# Side chain by side chain: a minibinder against UPF0102 protein EDC39_11525

Our target is the bacterial UPF0102 protein EDC39_11525.

Here is its sequence: MSPHERQTLGSWGERMAAAYLRQKGLRILCTNYRTPVGEIDLVARNRRHLVFVEVKTRRGTGYGSPQEAVGSRKQRQIIRAAQWYINDRGASGLQPRFDVVAVLRFGDGARIEHIENAFGLPA

And here is the starting binder: DDDDEDEAFRKFLLKLFKKYRKKFKKFKKEYIKKNGLPPLTDEEFVDRLVKDDDNYKYIYRFLQALAAQ

This is the structural model for those sequences.
């Protein structure tokens, strides 16, 4: 975190999500992956999954499921960008997975909710 | 802009279908069967995938096939 950068709640939330995912054993492959068809906040992996992550950051006592908050248009954009990513970078045999990480800011602290397989369809 | 993103994705899919012909033919055949459709050209199939929001599930299944190679 840049000590002089207090730009957005979103940037802070993404850094918190990345740190959280690393502690859970995932390796961050890419941040802010942008394509003509959509964008992905974080791309990560473990031994079995290539994980495309949407990060949602809120202040205070936000309520509601992160899965319910990601609308169909945003899910479409993320899935399209994931196809772009796999064509561009490969998947190395890993199974794609779409997660949501919700970061709730309380003063100097954060609470993180991680929803694995938040969207997409069973095969 | 939604129209620009859709056009970019259409072009991207057409390139992907040329690159991954065997996987593409398999998923096109499954799509046609599940939706009770007559044979489609590749362009007609791509147009349907891009324009119909309910088709994101087929896009997702194609993604899984690409990842498995």
């Amino acid at each position: 975190m840049s000590p002089h950068e207090r730009q957005t709640l979103g940037s802070w939330g993404e850094r918190m999500a990345a740190a959280y995912l690393r502690q859970k054993g995932l390796r961050i492959l890419c941040t802010n992956y942008r394509t003509p068809v959509g964008e992905i906040d974080l791309v990560a992996r473990n031994r079995r999954h290539l994980v495309f992550v949407e990060v949602k950051t809120r202040r205070g006592t936000g309520y509601g499921s992160p899965q319910e908050a990601v609308g169909s248009r945003k899910q479409r954009q993320i899935i399209r960008a994931a196809q772009w990513y796999i064509n561009d970078r490969g998947a190395s045999g890993l199974q794609p997975r779409f997660d949501v990480v919700a970061v709730l800011r309380f003063g100097d602290g954060a609470r993180i909710e991680h929803i694995e397989n938040a969207f997409g369809l069973p095969a | 802009d939604d129209d620009d993103e859709d056009e970019a994705f259409r072009k991207f899919l057409l390139k992907l279908f040329k690159k991954y012909r065997k996987k593409f033919k398999k998923f096109k055949k499954e799509y046609i069967k599940k939706n009770g459709l007559p044979p489609l050209t590749d362009e007609e199939f791509v147009d349907r995938l891009v324009k119909d929001d309910d088709n994101y599930k087929y896009i997702y299944r194609f993604l899984q096939a690409l990842a498995a190679q």

Every structure and binding outcome we discuss is a computed prediction, and none has been measured in an experiment.

## Trial 1: F9M and Y60S

We begin with two binder substitutions, F9M in helix 1 and Y60S in helix 4. Computed binding goes down sharply. Originally, Phe9 rests against the target's Val37 and Arg80, and Tyr60 against its Phe98, Gly120 and Leu121. With both rings gone, the binder cannot be placed reliably. Lost packing is a plausible cause, but we cannot divide the blame.

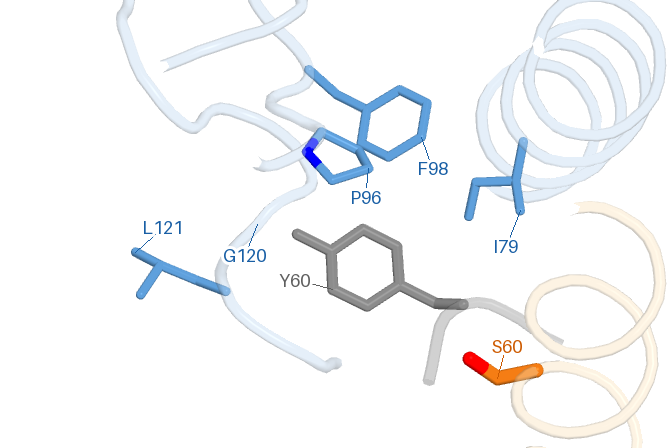
Y60S, with the old side chain gray, the new one orange, and target residues Ile79, Pro96, Phe98, Gly120 and Leu121 blue. In every panel, a dashed line is a polar contact in that particular model; some don't hold up in repeat predictions, and the text doesn't count them.

## Trial 2: F9Y

Back on the starting design, we try F9Y. This is predicted to boost binding greatly. Tyr9 keeps phenylalanine's contacts with the target's Val37 and Arg80, and also reaches Gln83, touching it and forming a hydrogen bond. The likely advantage is that the ring stays while its new hydroxyl finds a polar partner. This becomes the running best.

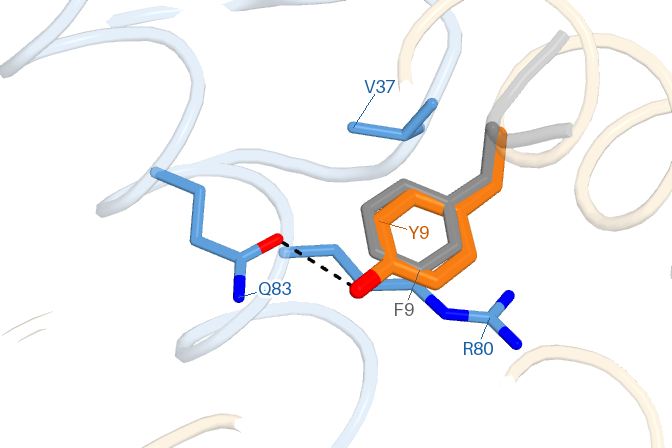
F9Y beside the target's Val37, Arg80 and Gln83.

## Trial 3: Y9E and I59D

Now take Y9E with I59D, in helix 4. The pair is expected to hurt badly. Glu9 forms salt bridges to the target's Arg76 and Arg80 but loses Gln83. Asp59 also pairs with Arg80, giving up isoleucine's packing against the target's Ile79 and Gln83. Meanwhile, the binder's Asp6 switches from Arg80 to Arg76. Apparently, extra charge pairs cannot repay what is lost.

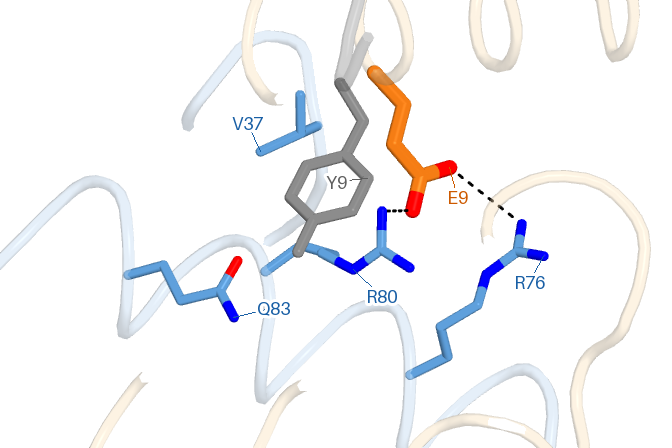
Y9E among target residues Val37, Arg76, Arg80 and Gln83.

## Trial 4: L40M

What about L40M, in a binder loop? Computed binding is essentially unchanged. Neither leucine nor methionine makes lasting contact with the target, so this exchange of similar hydrophobic side chains has little to act on. The running best keeps Leu40.

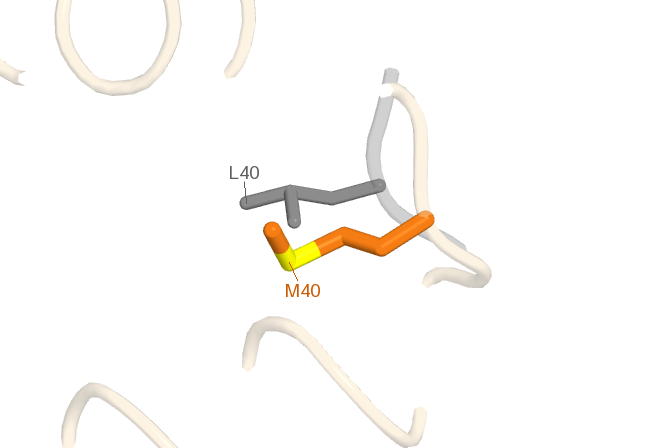
L40M, with no target residue near enough to draw.

## Trial 5: F12I

Next is F12I, in helix 1. This variant is expected to be a much weaker binder. Phe12 lies against Gln83, Trp84 and Asn87 on a target helix, and with isoleucine there, no dependable bound arrangement emerges. Isoleucine is hydrophobic too, so the broad, flat shape of the ring probably matters.

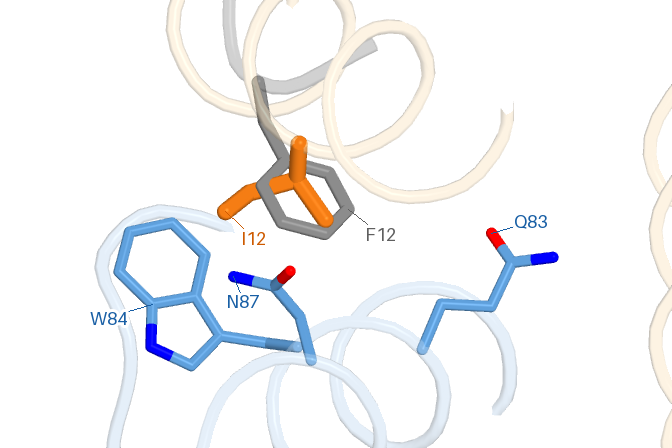
F12I facing the target's Gln83, Trp84 and Asn87.

## Trial 6: D6W and F12T

Staying in helix 1, we combine D6W and F12T. Computed binding goes far down. Asp6's salt bridge to the target's Arg80 disappears, and tryptophan finds no stable partner. Thr12 still touches the target's Trp84 and hydrogen-bonds to Gln83 and Asn87, but the binder shifts. Either the missing charge or the missing ring could be responsible.

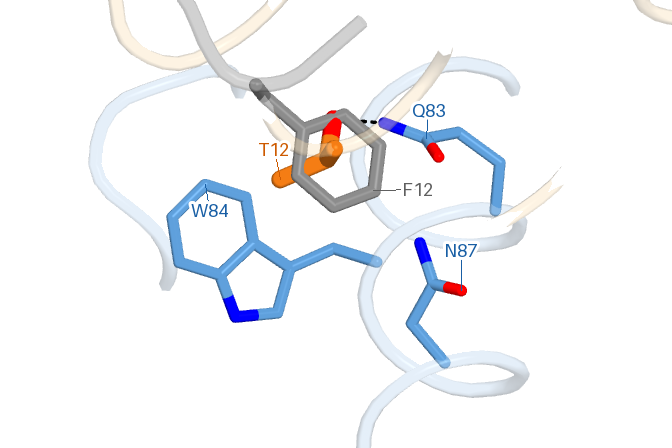
F12T with target residues Gln83, Trp84 and Asn87.

## Trial 7: Y9S

Here the only substitution is Y9S, and it is predicted to diminish binding severely. The model no longer settles on a trustworthy complex. Serine retains a hydroxyl, but it is presumably too short to span the target's Val37, Arg80 and Gln83 as tyrosine does.

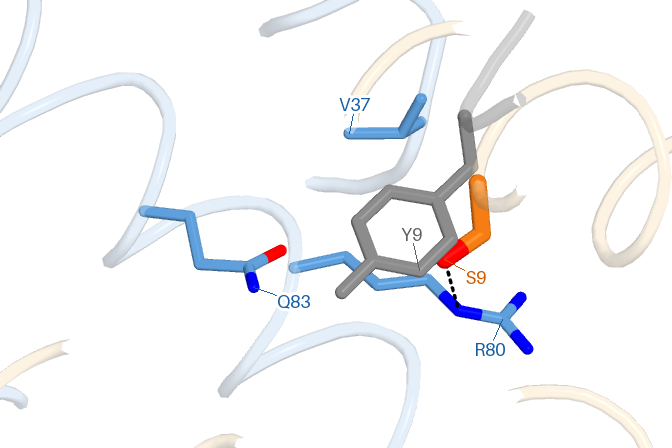
Y9S near Val37, Arg80 and Gln83 of the target.

## Trial 8: Y9D and Y60I

Consider Y9D together with Y60I. They are expected to hurt a great deal. Asp9 trades tyrosine's contacts for salt bridges to the target's Arg76 and Arg80. Ile60 still meets the target's Phe98 and Leu121, but lacks Tyr60's hydrogen bond to the Pro96 backbone. The binder shifts, and its Phe12 leaves the target's Trp84. We cannot judge isoleucine separately here.

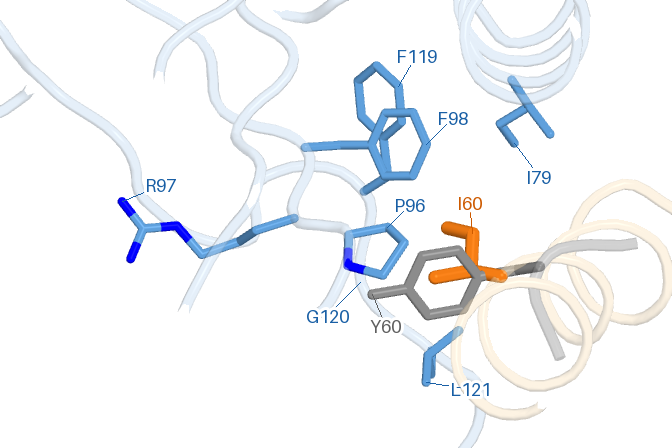
Y60I amid target residues including Ile79, Pro96, Phe98, Phe119 and Leu121.

## Trial 9: E5K and F12Y

With E5K and F12Y, both in helix 1, computed binding drops steeply. Glu5 hydrogen-bonds to the target's Gln77, whereas Lys5 only grazes that area and brings positive charge near Arg80. Tyr12 keeps the target's Trp84 and hydrogen-bonds to Asn87, but loses the packing against Gln83 and Asn87. Charge repulsion, a poorly seated ring, or both could explain this.

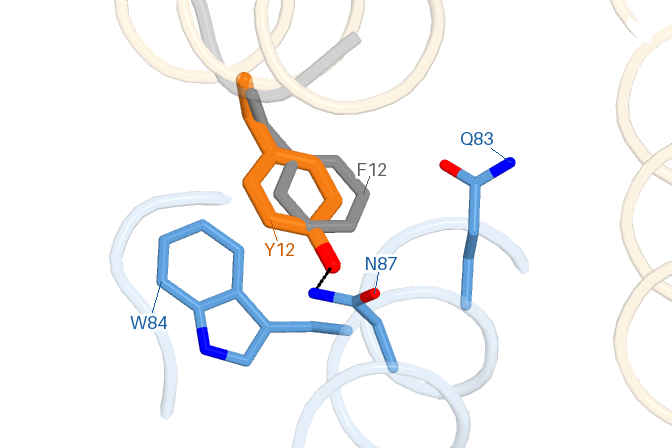
F12Y alongside the target's Gln83, Trp84 and Asn87.

## Trial 10: F12I and Q64M

F12I returns, now with Q64M in helix 4. The result is expected to be a far weaker binder, and its position on the target is uncertain. Gln64 only brushes the target's Gln95 and Pro96 to begin with. Since F12I alone produces a large predicted loss, all we learn is that methionine does not rescue it.

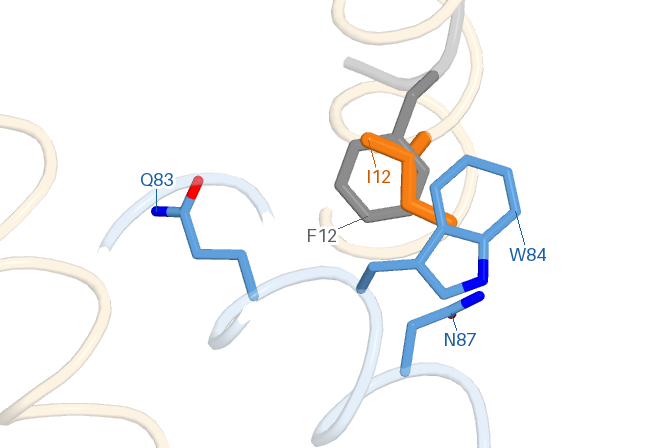
F12I in the double variant, with the target's Gln83, Trp84 and Asn87.

## Trial 11: F12D and A67L

Now we pair F12D with A67L, near the end of helix 4. This is predicted to diminish binding greatly, leaving no reliable complex to inspect. Aspartate puts a small, charged group where a ring meets the target's Trp84. Leucine might crowd the target's Pro96, which Ala67 touches, but the lost ring could be explanation enough.

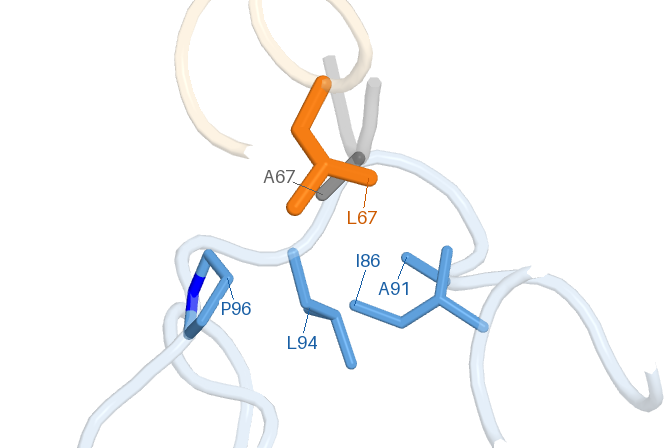
A67L near target residues Ile86, Ala91, Leu94 and Pro96.

## Trial 12: L63R

Let's turn to L63R, also in helix 4. Computed binding goes down. Leu63 nestles among the target's Ala82, Gln83, Ile86, Pro96 and Phe98, while arginine merely skims Ile86 and Asn87. The binder's Leu66 and Ala67 lose their packing too. This largely nonpolar patch seems a poor home for a long, charged side chain.

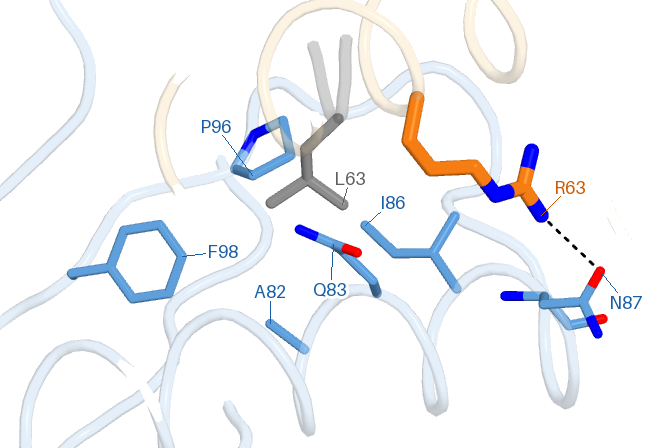
L63R with the target's Ala82, Gln83, Ile86, Asn87, Pro96 and Phe98.

## Trial 13: A8L and L63Y

Suppose we make A8L, in helix 1, and L63Y. Together they are expected to hurt severely. Ala8 sits against the target's Pro36, but leucine makes only glancing contact. Tyr63 touches the target's Gln83 and Ile86 and hydrogen-bonds to the Gln83 backbone, yet loses Ala82, Pro96 and Phe98. Either larger side chain may fit poorly.

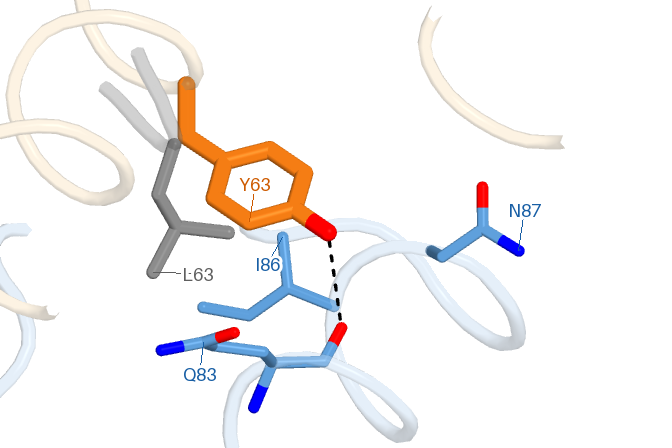
L63Y by the target's Gln83, Ile86 and Asn87, with the old binder overlaid on the new pose.

## Trial 14: Q64R

Next comes Q64R, and computed binding holds about level. Like glutamine, arginine only brushes the target's Gln95 and Pro96, adding a faint touch on Ala123. This position appears peripheral, and the substitution is not carried forward.

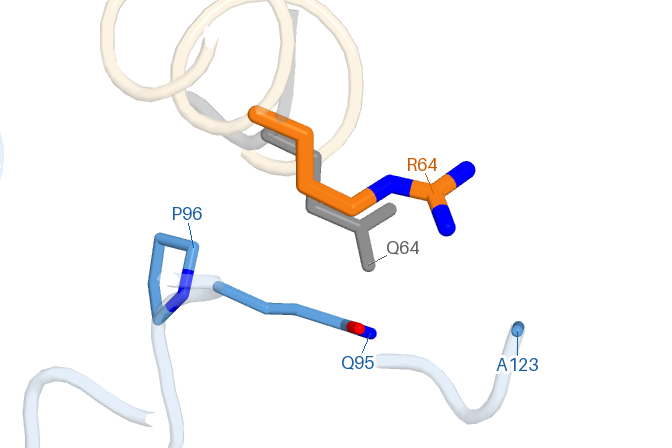
Q64R beside target residues Gln95, Pro96 and Ala123.

## Trial 15: Y9E

What does Y9E do alone? It is predicted to diminish binding drastically. Without tyrosine against the target's Val37, Arg80 and Gln83, the binder has no convincing placement. So this half of trial 3 is sufficient for a large predicted loss, even with arginines nearby to welcome an acid.

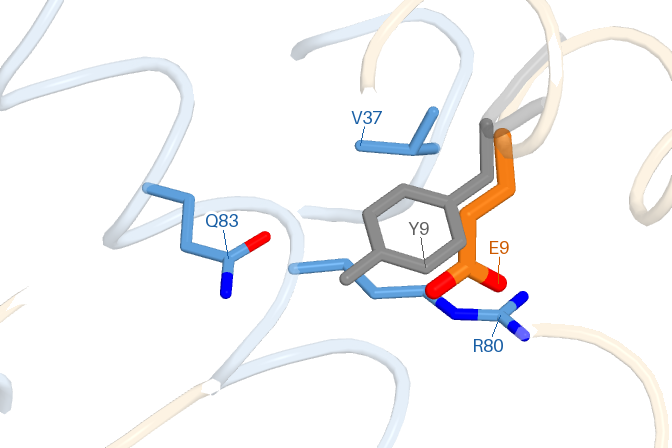
Y9E with the target's Val37, Arg80 and Gln83, the variant overlaid on the earlier design's pose.

## Trial 16: Y60F

Now Y60F removes a hydroxyl, and computed binding goes up. The hydrogen bond to the target's Pro96 backbone is gone, but Phe60 keeps Phe98 and Leu121 and adds packing against Ile79, Ala82, Gln83, Ile86 and Pro96. Plausibly, the plain ring buries more easily in this hydrophobic patch.

The binder also shifts. Its Tyr56 gains contacts with the target's Arg76 and Arg80, while its Leu16 and Lys19 release Asn87. Y60F joins F9Y in the running best.

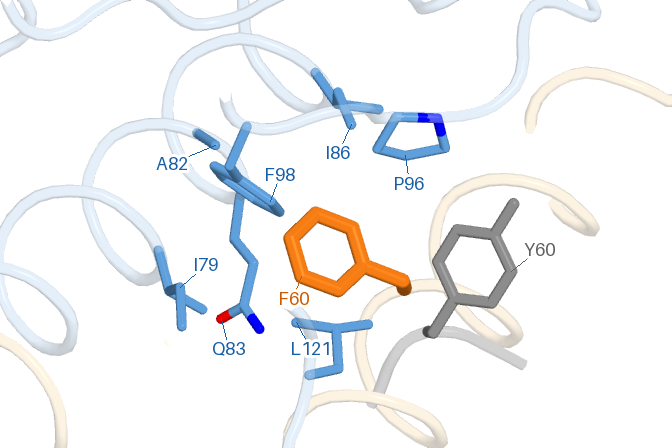
Y60F among the target's Ile79, Ala82, Gln83, Ile86, Pro96, Phe98 and Leu121, with the old binder overlaid on the new pose.

## Trial 17: L40M and D54K

We revisit L40M, this time with D54K in helix 4. The combination is expected to help. Met40 still has no persistent target contact. Where Asp54 hardly reaches the target's Pro122, Lys54 rests against Ala123, and the binder's Tyr56 picks up Pro122. D54K is the likelier contributor, since L40M alone changes little, though that comparison comes from an earlier design. Both enter the running best.

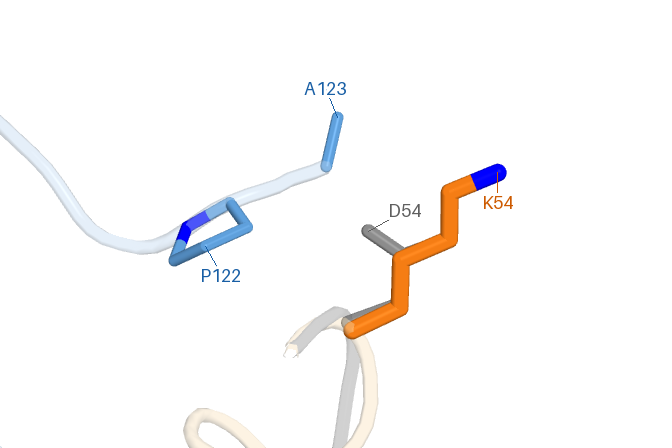
D54K next to the target's Pro122 and Ala123.

## Trial 18: K54L and Y56E

Take K54L and Y56E, both in helix 4. Computed binding goes down by a wide margin. Leu54 lets go of the target's Ala123. Tyr56 lies across the target's Arg76, Ile79, Arg80 and Pro122, with hydrogen bonds to Arg80 and Gln83, and glutamate retains only Ile79. The lost ring is a natural suspect, but neither substitution is tested alone, and neither is kept.

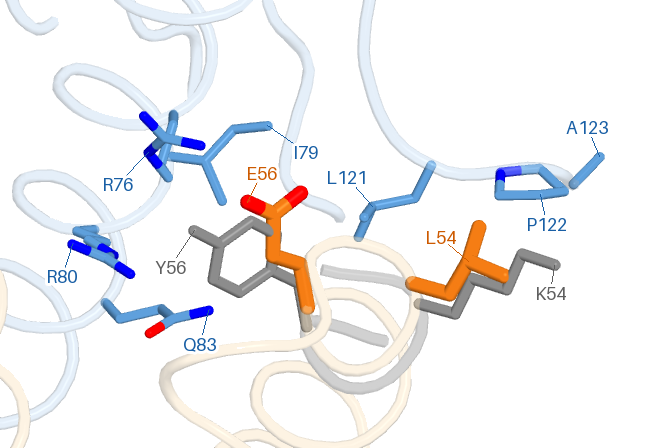
Y56E and K54L with target residues including Arg76, Ile79, Arg80, Gln83, Pro122 and Ala123.

## What this target wants

The best design overall carries F9Y, L40M, D54K and Y60F, and it is expected to be a much stronger binder than the start.

Here is its sequence: DDDDEDEAYRKFLLKLFKKYRKKFKKFKKEYIKKNGLPPMTDEEFVDRLVKDDKNYKYIFRFLQALAAQ

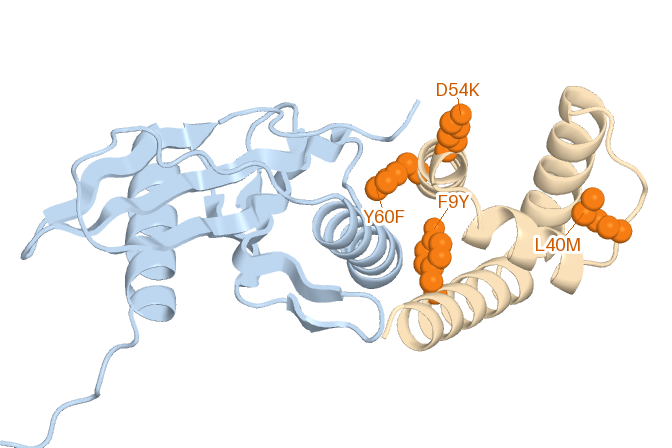
The whole final complex, with the target pale blue, the binder pale orange, and side chains that differ from the start as orange spheres.

So what do the predictions favor? On binder helix 1, they favor aromatic rings: tyrosine at 9, which packs and hydrogen-bonds to the target's Gln83, and phenylalanine at 12, against its Trp84. Nearby, the binder's Asp2, Glu5 and Asp6 pair with target arginines, and its small Ala8 meets the target's Pro36, though none of these is tested alone.

On helix 4, they favor phenylalanine at 60 and leucine at 63, facing the target's hydrophobic patch around Ile86. The binder's Tyr56 supplies broad contact, and lysine at 54 probably helps at the target's tail. Positions 40 and 64 appear tolerant of the single substitutions tried.

The predictions argue against trading the rings at 9 and 12 for smaller or acidic side chains, and against arginine at 63. Above all, avoid giving up good packing for an extra salt bridge or hydrogen bond. In these models, the polar contact that most clearly pays is the one Tyr9 adds while keeping its ring in place.